A binder to this four helix bundle protein from the Bacteroidota/Chlorobiota group had to cover an oily helical surface, rich in leucine, isoleucine and aromatic rings, while accommodating the charged side chains and backbone groups around its rim.

Target sequence: MDFREARELFEELSRTRQQELLADLIESAVRYARIRANWYLADPEGRREMEELRTRAHNALIDNFNILARNMRKEGEDIGWWQRLGQNRQRIGDFACYIHCILGLKAG

Starting 91-residue minibinder: MTFKELLKKYKGRKLKSEEEKLEVLDEFADAAFEEVAEKFIKQGYSKEEAEKRAEKAKEIMIKFVKKYIGELGSKGFLSLIKFWYEIIDFI

The two are predicted to dock like this:
Amino acid sequence: MDFREARELFEELSRTRQQELLADLIESAVRYARIRANWYLADPEGRREMEELRTRAHNALIDNFNILARNMRKEGEDIGWWQRLGQNRQRIGDFACYIHCILGLKAG
Amino acid sequence: MTFKELLKKYKGRKLKSEEEKLEVLDEFADAAFEEVAEKFIKQGYSKEEAEKRAEKAKEIMIKFVKKYIGELGSKGFLSLIKFWYEIIDFI
């Protein structure tokens, strides 16, 4: 493998990794947003039953957000607003809901 | 002008005011509308249904960016806009 071929492969693998991290974030965002919507519709007993599930989904979303942000910084992107978002669980949750809305457009 | 061409146009540009950022946001939003509509047409939606969905996608993008626009420098603003473009690829 010559130098040009190695560089092209490395750049392709880098794009693939970022796409995988973005897909992970989107999946966790949609899952969290659906659980949060169900939580708001539930009565107090239902909310207690969902509390652990909602917390786990929220933490998974935060984990994936942080992983993507670290990768973006490694790639030289400005992540100032990403860092501000990551310091606030509510903002990350609201962000997930916007992602969910966008992806829901396909269903109509 | 395409979304990617707009990213090149504004790369490194210092946007000095919220008003300038809103004008730039409108350019990106129009490009996003066209690209989302085309994506839905390719998926089998009629032009009318594709544009209805693209308009909603544009509205969601604008609403989210405006929520944070006062906290953003020029690079952060463009990074947020680029992120929404990348989400569109997953529709």

All structures and outcomes were computed, so every verdict on binding is a prediction, not a measurement. Each candidate changed binder residues in the reference, the best design up to that point.

## Candidate 1: Gln43 and Glu71

Changing Gln43 to Asn and Glu71 to Leu was predicted to be damaging. In helix 2, position 43 lost its marginal contact with target Lys106. Loop residue 71 exchanged a salt bridge with target Arg91 for a backbone hydrogen bond to target Arg84, possibly a poor trade.

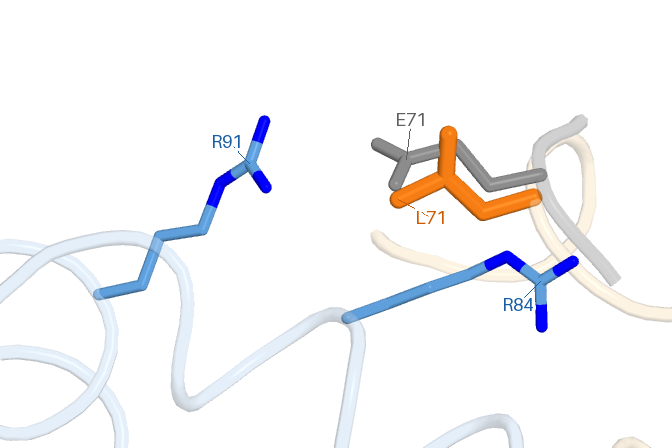
Glu71 to Leu beside target Arg84 and Arg91, with the old side chain gray, the new one orange and target residues blue. Here and below, any dashes link polar atoms that lie close in one sampled model; the text goes by what most predictions agree on, which may be fewer bonds.

## Candidate 2: Gly12

Gly12 to Lys was predicted to be tolerated, and the reference stood. Neither residue made lasting contact with the target from this loop.

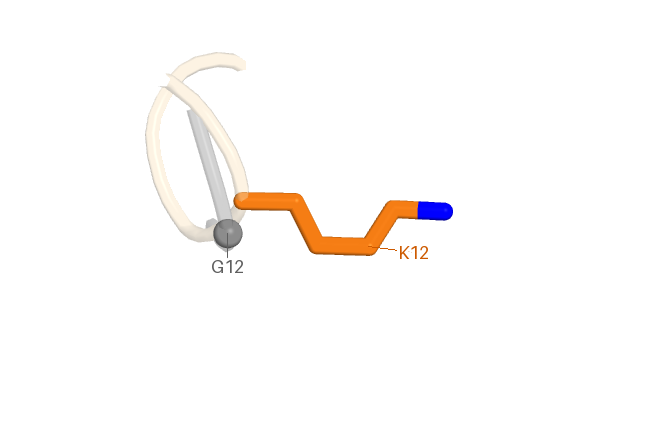
Gly12 to Lys, with no target residue near enough to draw.

## Candidate 3: Arg53, Ala57, Glu71 and Ser79

Together, Arg53 to Asn, Ala57 to Asp, Glu71 to Ala and Ser79 to Ala were predicted to be severely damaging. No reliable complex emerged. Arg53 and Ser79 had hydrogen-bonded to the target backbone at Leu105 and Asp78, respectively, and Glu71 had paired with target Arg91. Losing these links, or placing a charge at position 57 near target Ile102 and Leu105, could have been responsible.

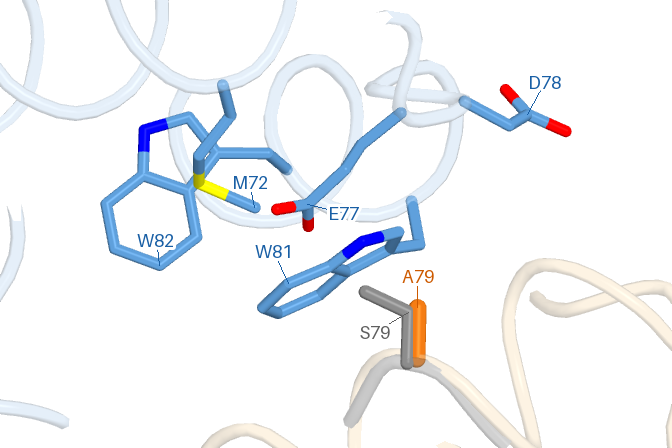
Ser79 to Ala, with target Glu77, Asp78 and Trp81 among the residues drawn.

## Candidate 4: Gln43, Ala57, Tyr68 and Phe83

Gln43 to Glu, Ala57 to Leu, Tyr68 to Trp and Phe83 to Leu made a combination predicted to be damaging. The first three gained contacts with target Lys106, Leu105 and Arg84, respectively. In helix 4, however, Leu83 reached only target Trp81 and Trp82, whereas the larger ring had also met Leu22, Leu25, Phe95 and Ile99. An underfilled pocket may have outweighed the gains.

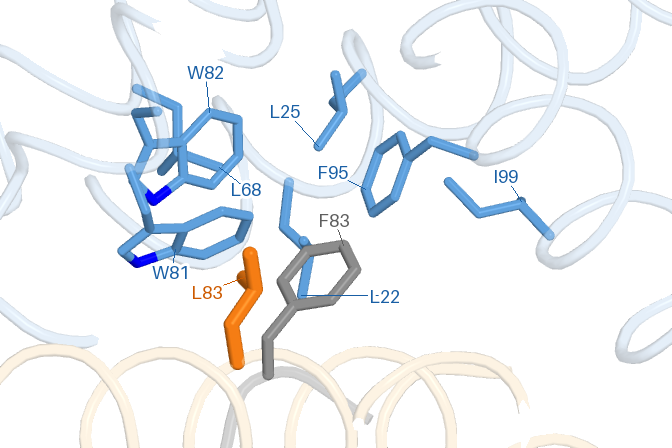
Phe83 to Leu amid target residues including Leu22, Leu25, Trp82 and Phe95.

## Candidate 5: Gln43, Glu71, Lys75 and Lys82

Gln43 to Asp, Glu71 to Trp, Lys75 to Tyr and Lys82 to His were jointly predicted to be highly damaging. Asp43 paired with target Lys106, but Trp71 could only lie against the target's arginines, without a salt bridge. Positive charge also disappeared near target Glu77 and Asp78, and binder Ser79 lost its hydrogen bond to the latter's backbone. Poorer polar complementarity was a plausible cause.

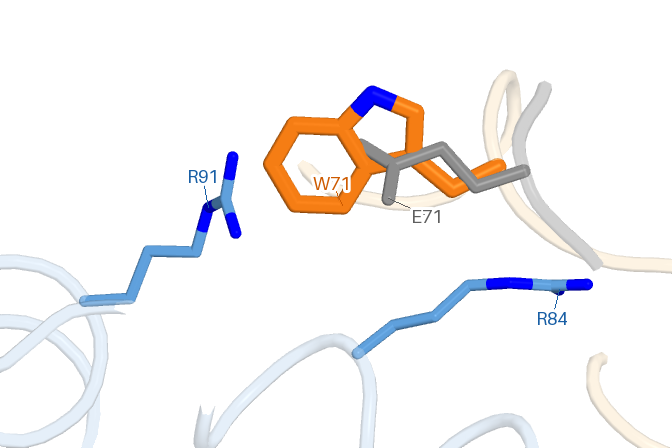
Glu71 to Trp beside target Arg84 and Arg91.

## Candidate 6: Ile87

On its own, Ile87 to Gln was predicted to be severely damaging, yielding no trustworthy binding arrangement. The isoleucine, in helix 4, had rested against target Ile99 and Ile102. An amide there would probably have shed water without finding hydrogen-bond partners.

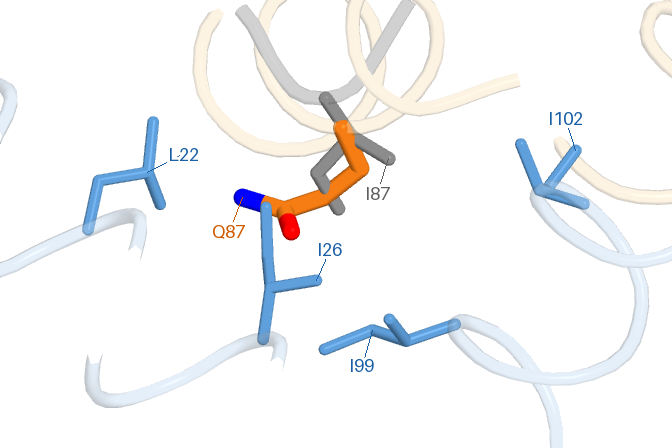
Ile87 to Gln, overlaid on the earlier design's pose, with target Leu22, Ile26, Ile99 and Ile102.

## Candidate 7: Lys8 and Leu80

Lys8 to Ala with Leu80 to Met was predicted to be advantageous, and both entered the reference. Position 8, in helix 1, stayed clear of the target. Met80 kept the contact with target Trp81, and binder Ile87 now reached target Ile26. Flexible methionine may have let helix 4 settle better, although neither change was tested alone.

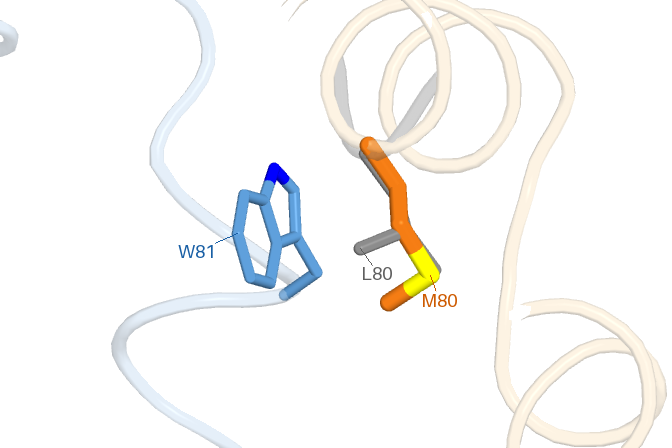
Leu80 to Met against target Trp81.

## Candidate 8: Phe40

Replacing Phe40 with Leu was predicted to be damaging. From helix 2, the ring had covered target Leu105 and Lys106, while leucine merely grazed Lys106. This edge apparently needed the larger side chain.

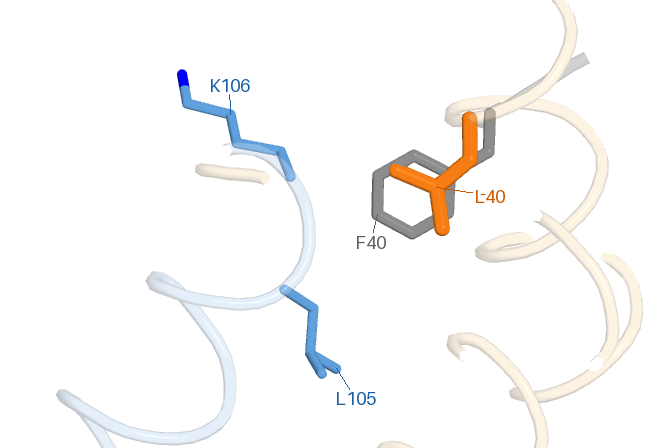
Phe40 to Leu near target Leu105 and Lys106.

## Candidate 9: Lys56 and Lys63

In helix 3, Lys56 to Asn with Lys63 to Arg was predicted to be damaging. The positions still touched target Leu105 and Tyr98, respectively, so the contacts left the result unexplained.

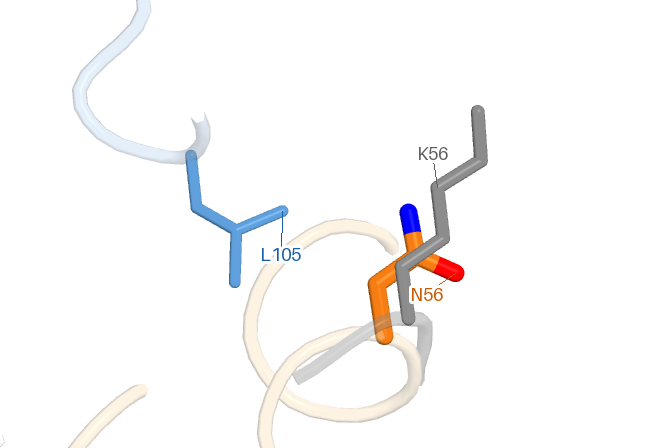
Lys56 to Asn beside target Leu105.

## Candidate 10: Tyr68

Tyr68 to Phe, also in helix 3, was predicted to be damaging. The ring remained against target Leu85 and Arg91, but neighboring binder Lys67 lost its salt bridge to target Asp94. The hydroxyl may have helped organize this polar margin.

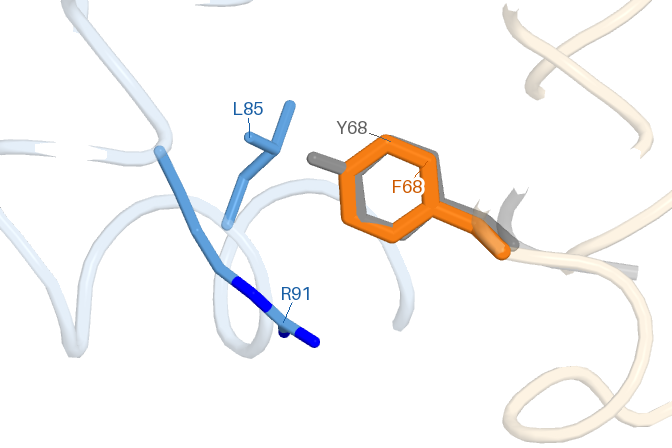
Tyr68 to Phe with target Leu85 and Arg91.

## Candidate 11: Ile91

Shortening the terminal Ile91 to Val was predicted to be damaging. Valine retained contact with target Ile102 and the backbone hydrogen bond to Lys106, and also touched Leu103. Binder Phe83 left target Leu22, however, suggesting a less favorable seating of helix 4.

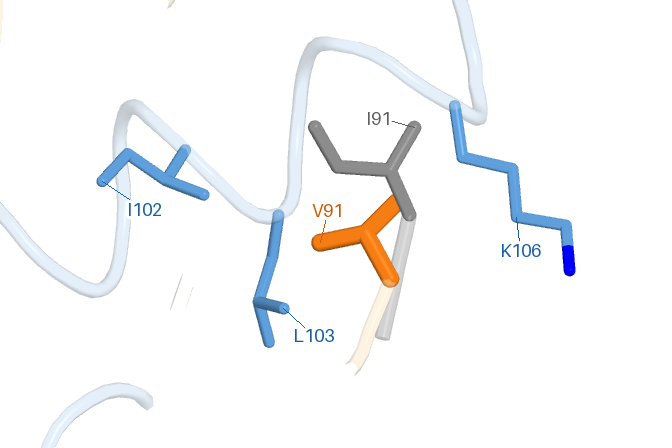
Ile91 to Val with target Ile102, Leu103 and Lys106.

## Candidate 12: Phe64, Glu71, Leu72 and Ile87

Phe64 to Val, Glu71 to Arg, Leu72 to Ile and Ile87 to Val were collectively predicted to be damaging. Val64 lost target Phe95, Val87 moved from target Ile26 to Ile102, and Ile72 stayed on target Trp81. Arg71 put a like charge beside target Arg91. Repulsion and reduced bulk may both have contributed.

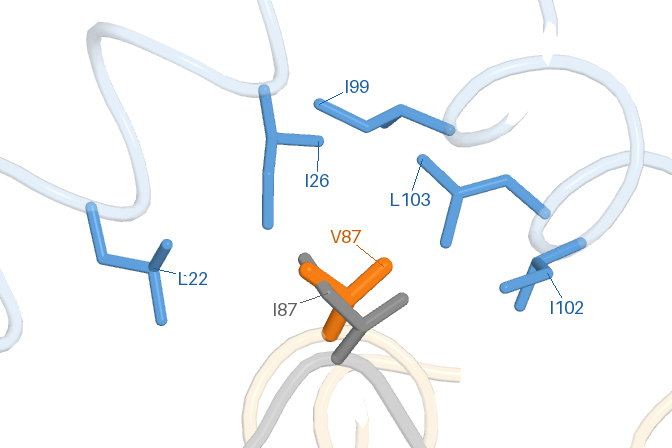
Ile87 to Val among target residues including Ile26, Ile99 and Ile102.

## Candidate 13: Arg53 and Leu72

The pairing of Arg53 to Leu and Leu72 to Gln was predicted to be damaging. From helix 3, Leu53 touched target Leu105 but lost arginine's hydrogen bond to its backbone, and binder Tyr45 lost its own to target Lys106. Loop residue Gln72 offered target Trp81 a more polar partner. Either change could have been costly.

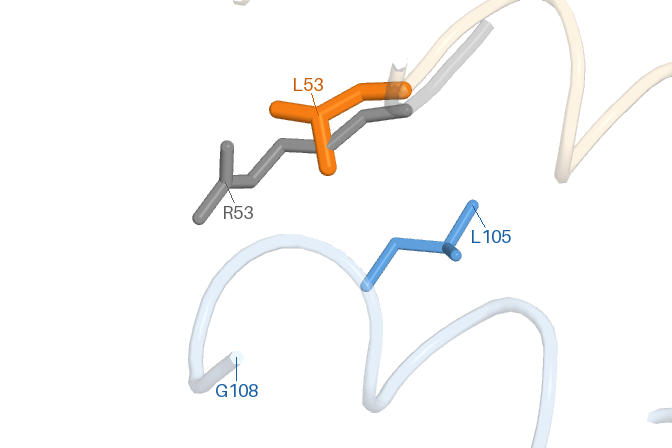
Arg53 to Leu near target Leu105 and Gly108.

## Candidate 14: Ser79

Ser79 to Asn was predicted to be tolerated, though it was not carried forward. In helix 4, serine had hydrogen-bonded to target Trp81 and the Asp78 backbone. Asparagine bonded to Trp81 and Glu77 instead, suggesting that either small polar side chain could serve.

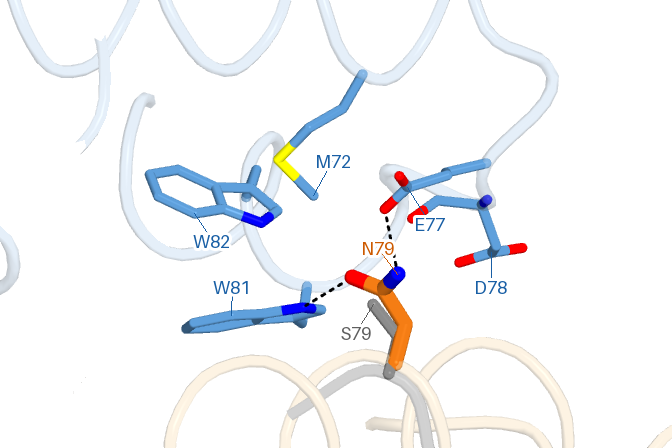
Ser79 to Asn with nearby target residues including Glu77, Asp78 and Trp81.

## Candidate 15: Ile91

Changing Ile91 to Met was predicted to be damaging. Contact with target Ile102 and the backbone hydrogen bond to Lys106 both persisted, offering no clear explanation.

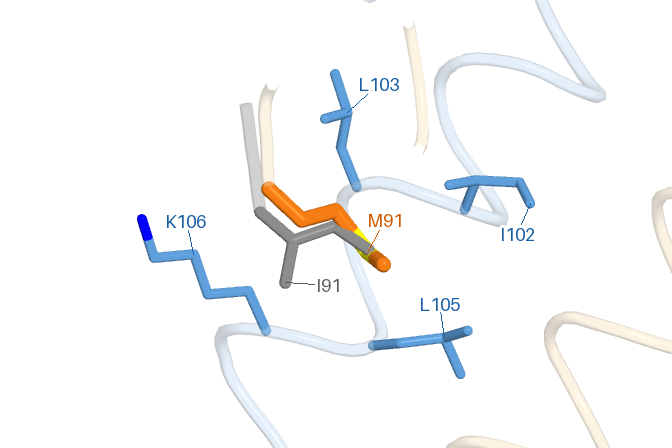
Ile91 to Met with target Ile102, Leu103, Leu105 and Lys106.

## Candidate 16: Glu86

Glu86 to Leu was predicted to be advantageous and joined the reference. Glutamate, in helix 4, had only brushed target Gln18 and Leu22. Leucine settled against Gln18, and binder Lys82 reached target Glu77, although binder Phe83 lost target Leu22. Removing a charge from the edge of the oily patch probably helped.

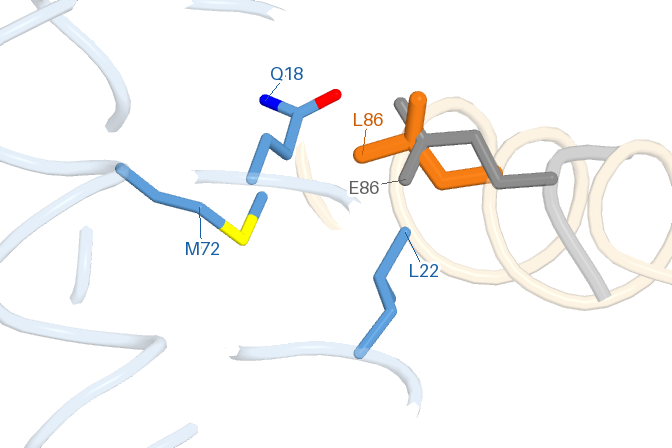
Glu86 to Leu with target Gln18, Leu22 and Met72.

## Candidate 17: Gly12, Phe64, Lys75 and Ile91

Gly12 to Lys, Phe64 to Tyr, Lys75 to Arg and Ile91 to Leu were together predicted to be advantageous, and all were kept. Lys12 again lay away from the target. Tyr64 retained target Phe95 and Tyr98 but lost Leu85. Arg75 added a hydrogen bond to the backbone of target Gly76, while Leu91 exchanged target Leu105 for Leu103. The credit could not be assigned to any single change.

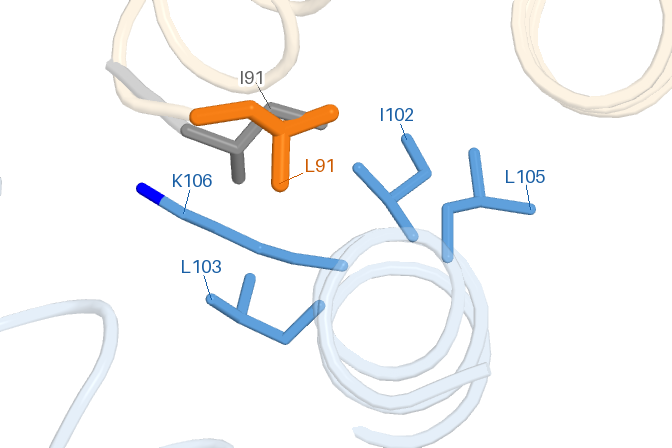
Ile91 to Leu with target Ile102, Leu103, Leu105 and Lys106.

## The resulting design

Candidate 17, which also carried Ala8, Met80 and Leu86, was the best overall. It was predicted to bind far better than the start, with a confidently modeled interface.

Final sequence: MTFKELLAKYKKRKLKSEEEKLEVLDEFADAAFEEVAEKFIKQGYSKEEAEKRAEKAKEIMIKYVKKYIGELGSRGFLSMIKFWYLIIDFL

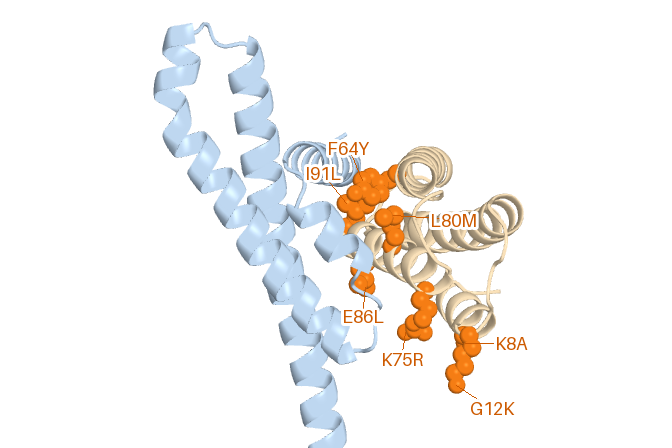
The final complex, with the target pale blue, the binder pale orange and side chains differing from the start as orange spheres.

The predictions favored a bulky hydrophobic face on binder helix 4. Phe83, Trp84, Ile87 and Phe90 covered the target surface formed by Leu22, Leu25, Ile26, Phe95, Ile99 and Ile102, with Met80 on target Trp81 and leucines at binder positions 86 and 91. Binder Ile60 and an aromatic residue at 64 covered target Tyr98, while positions 40 and 68 favored phenylalanine and tyrosine, respectively.

At the rim, the favored designs paired binder Lys67, Glu71 and Lys82 with target Asp94, Arg91 and Glu77, respectively. Binder Tyr45, Arg53, Arg75 and a small polar residue at 79 supplied hydrogen bonds.

Single changes argued against glutamine at binder position 87, leucine at 40, phenylalanine at 68, and valine or methionine at 91. Combined changes suggested, less directly, avoiding smaller side chains at 64 and 83 and preserving the charges at 53 and 71.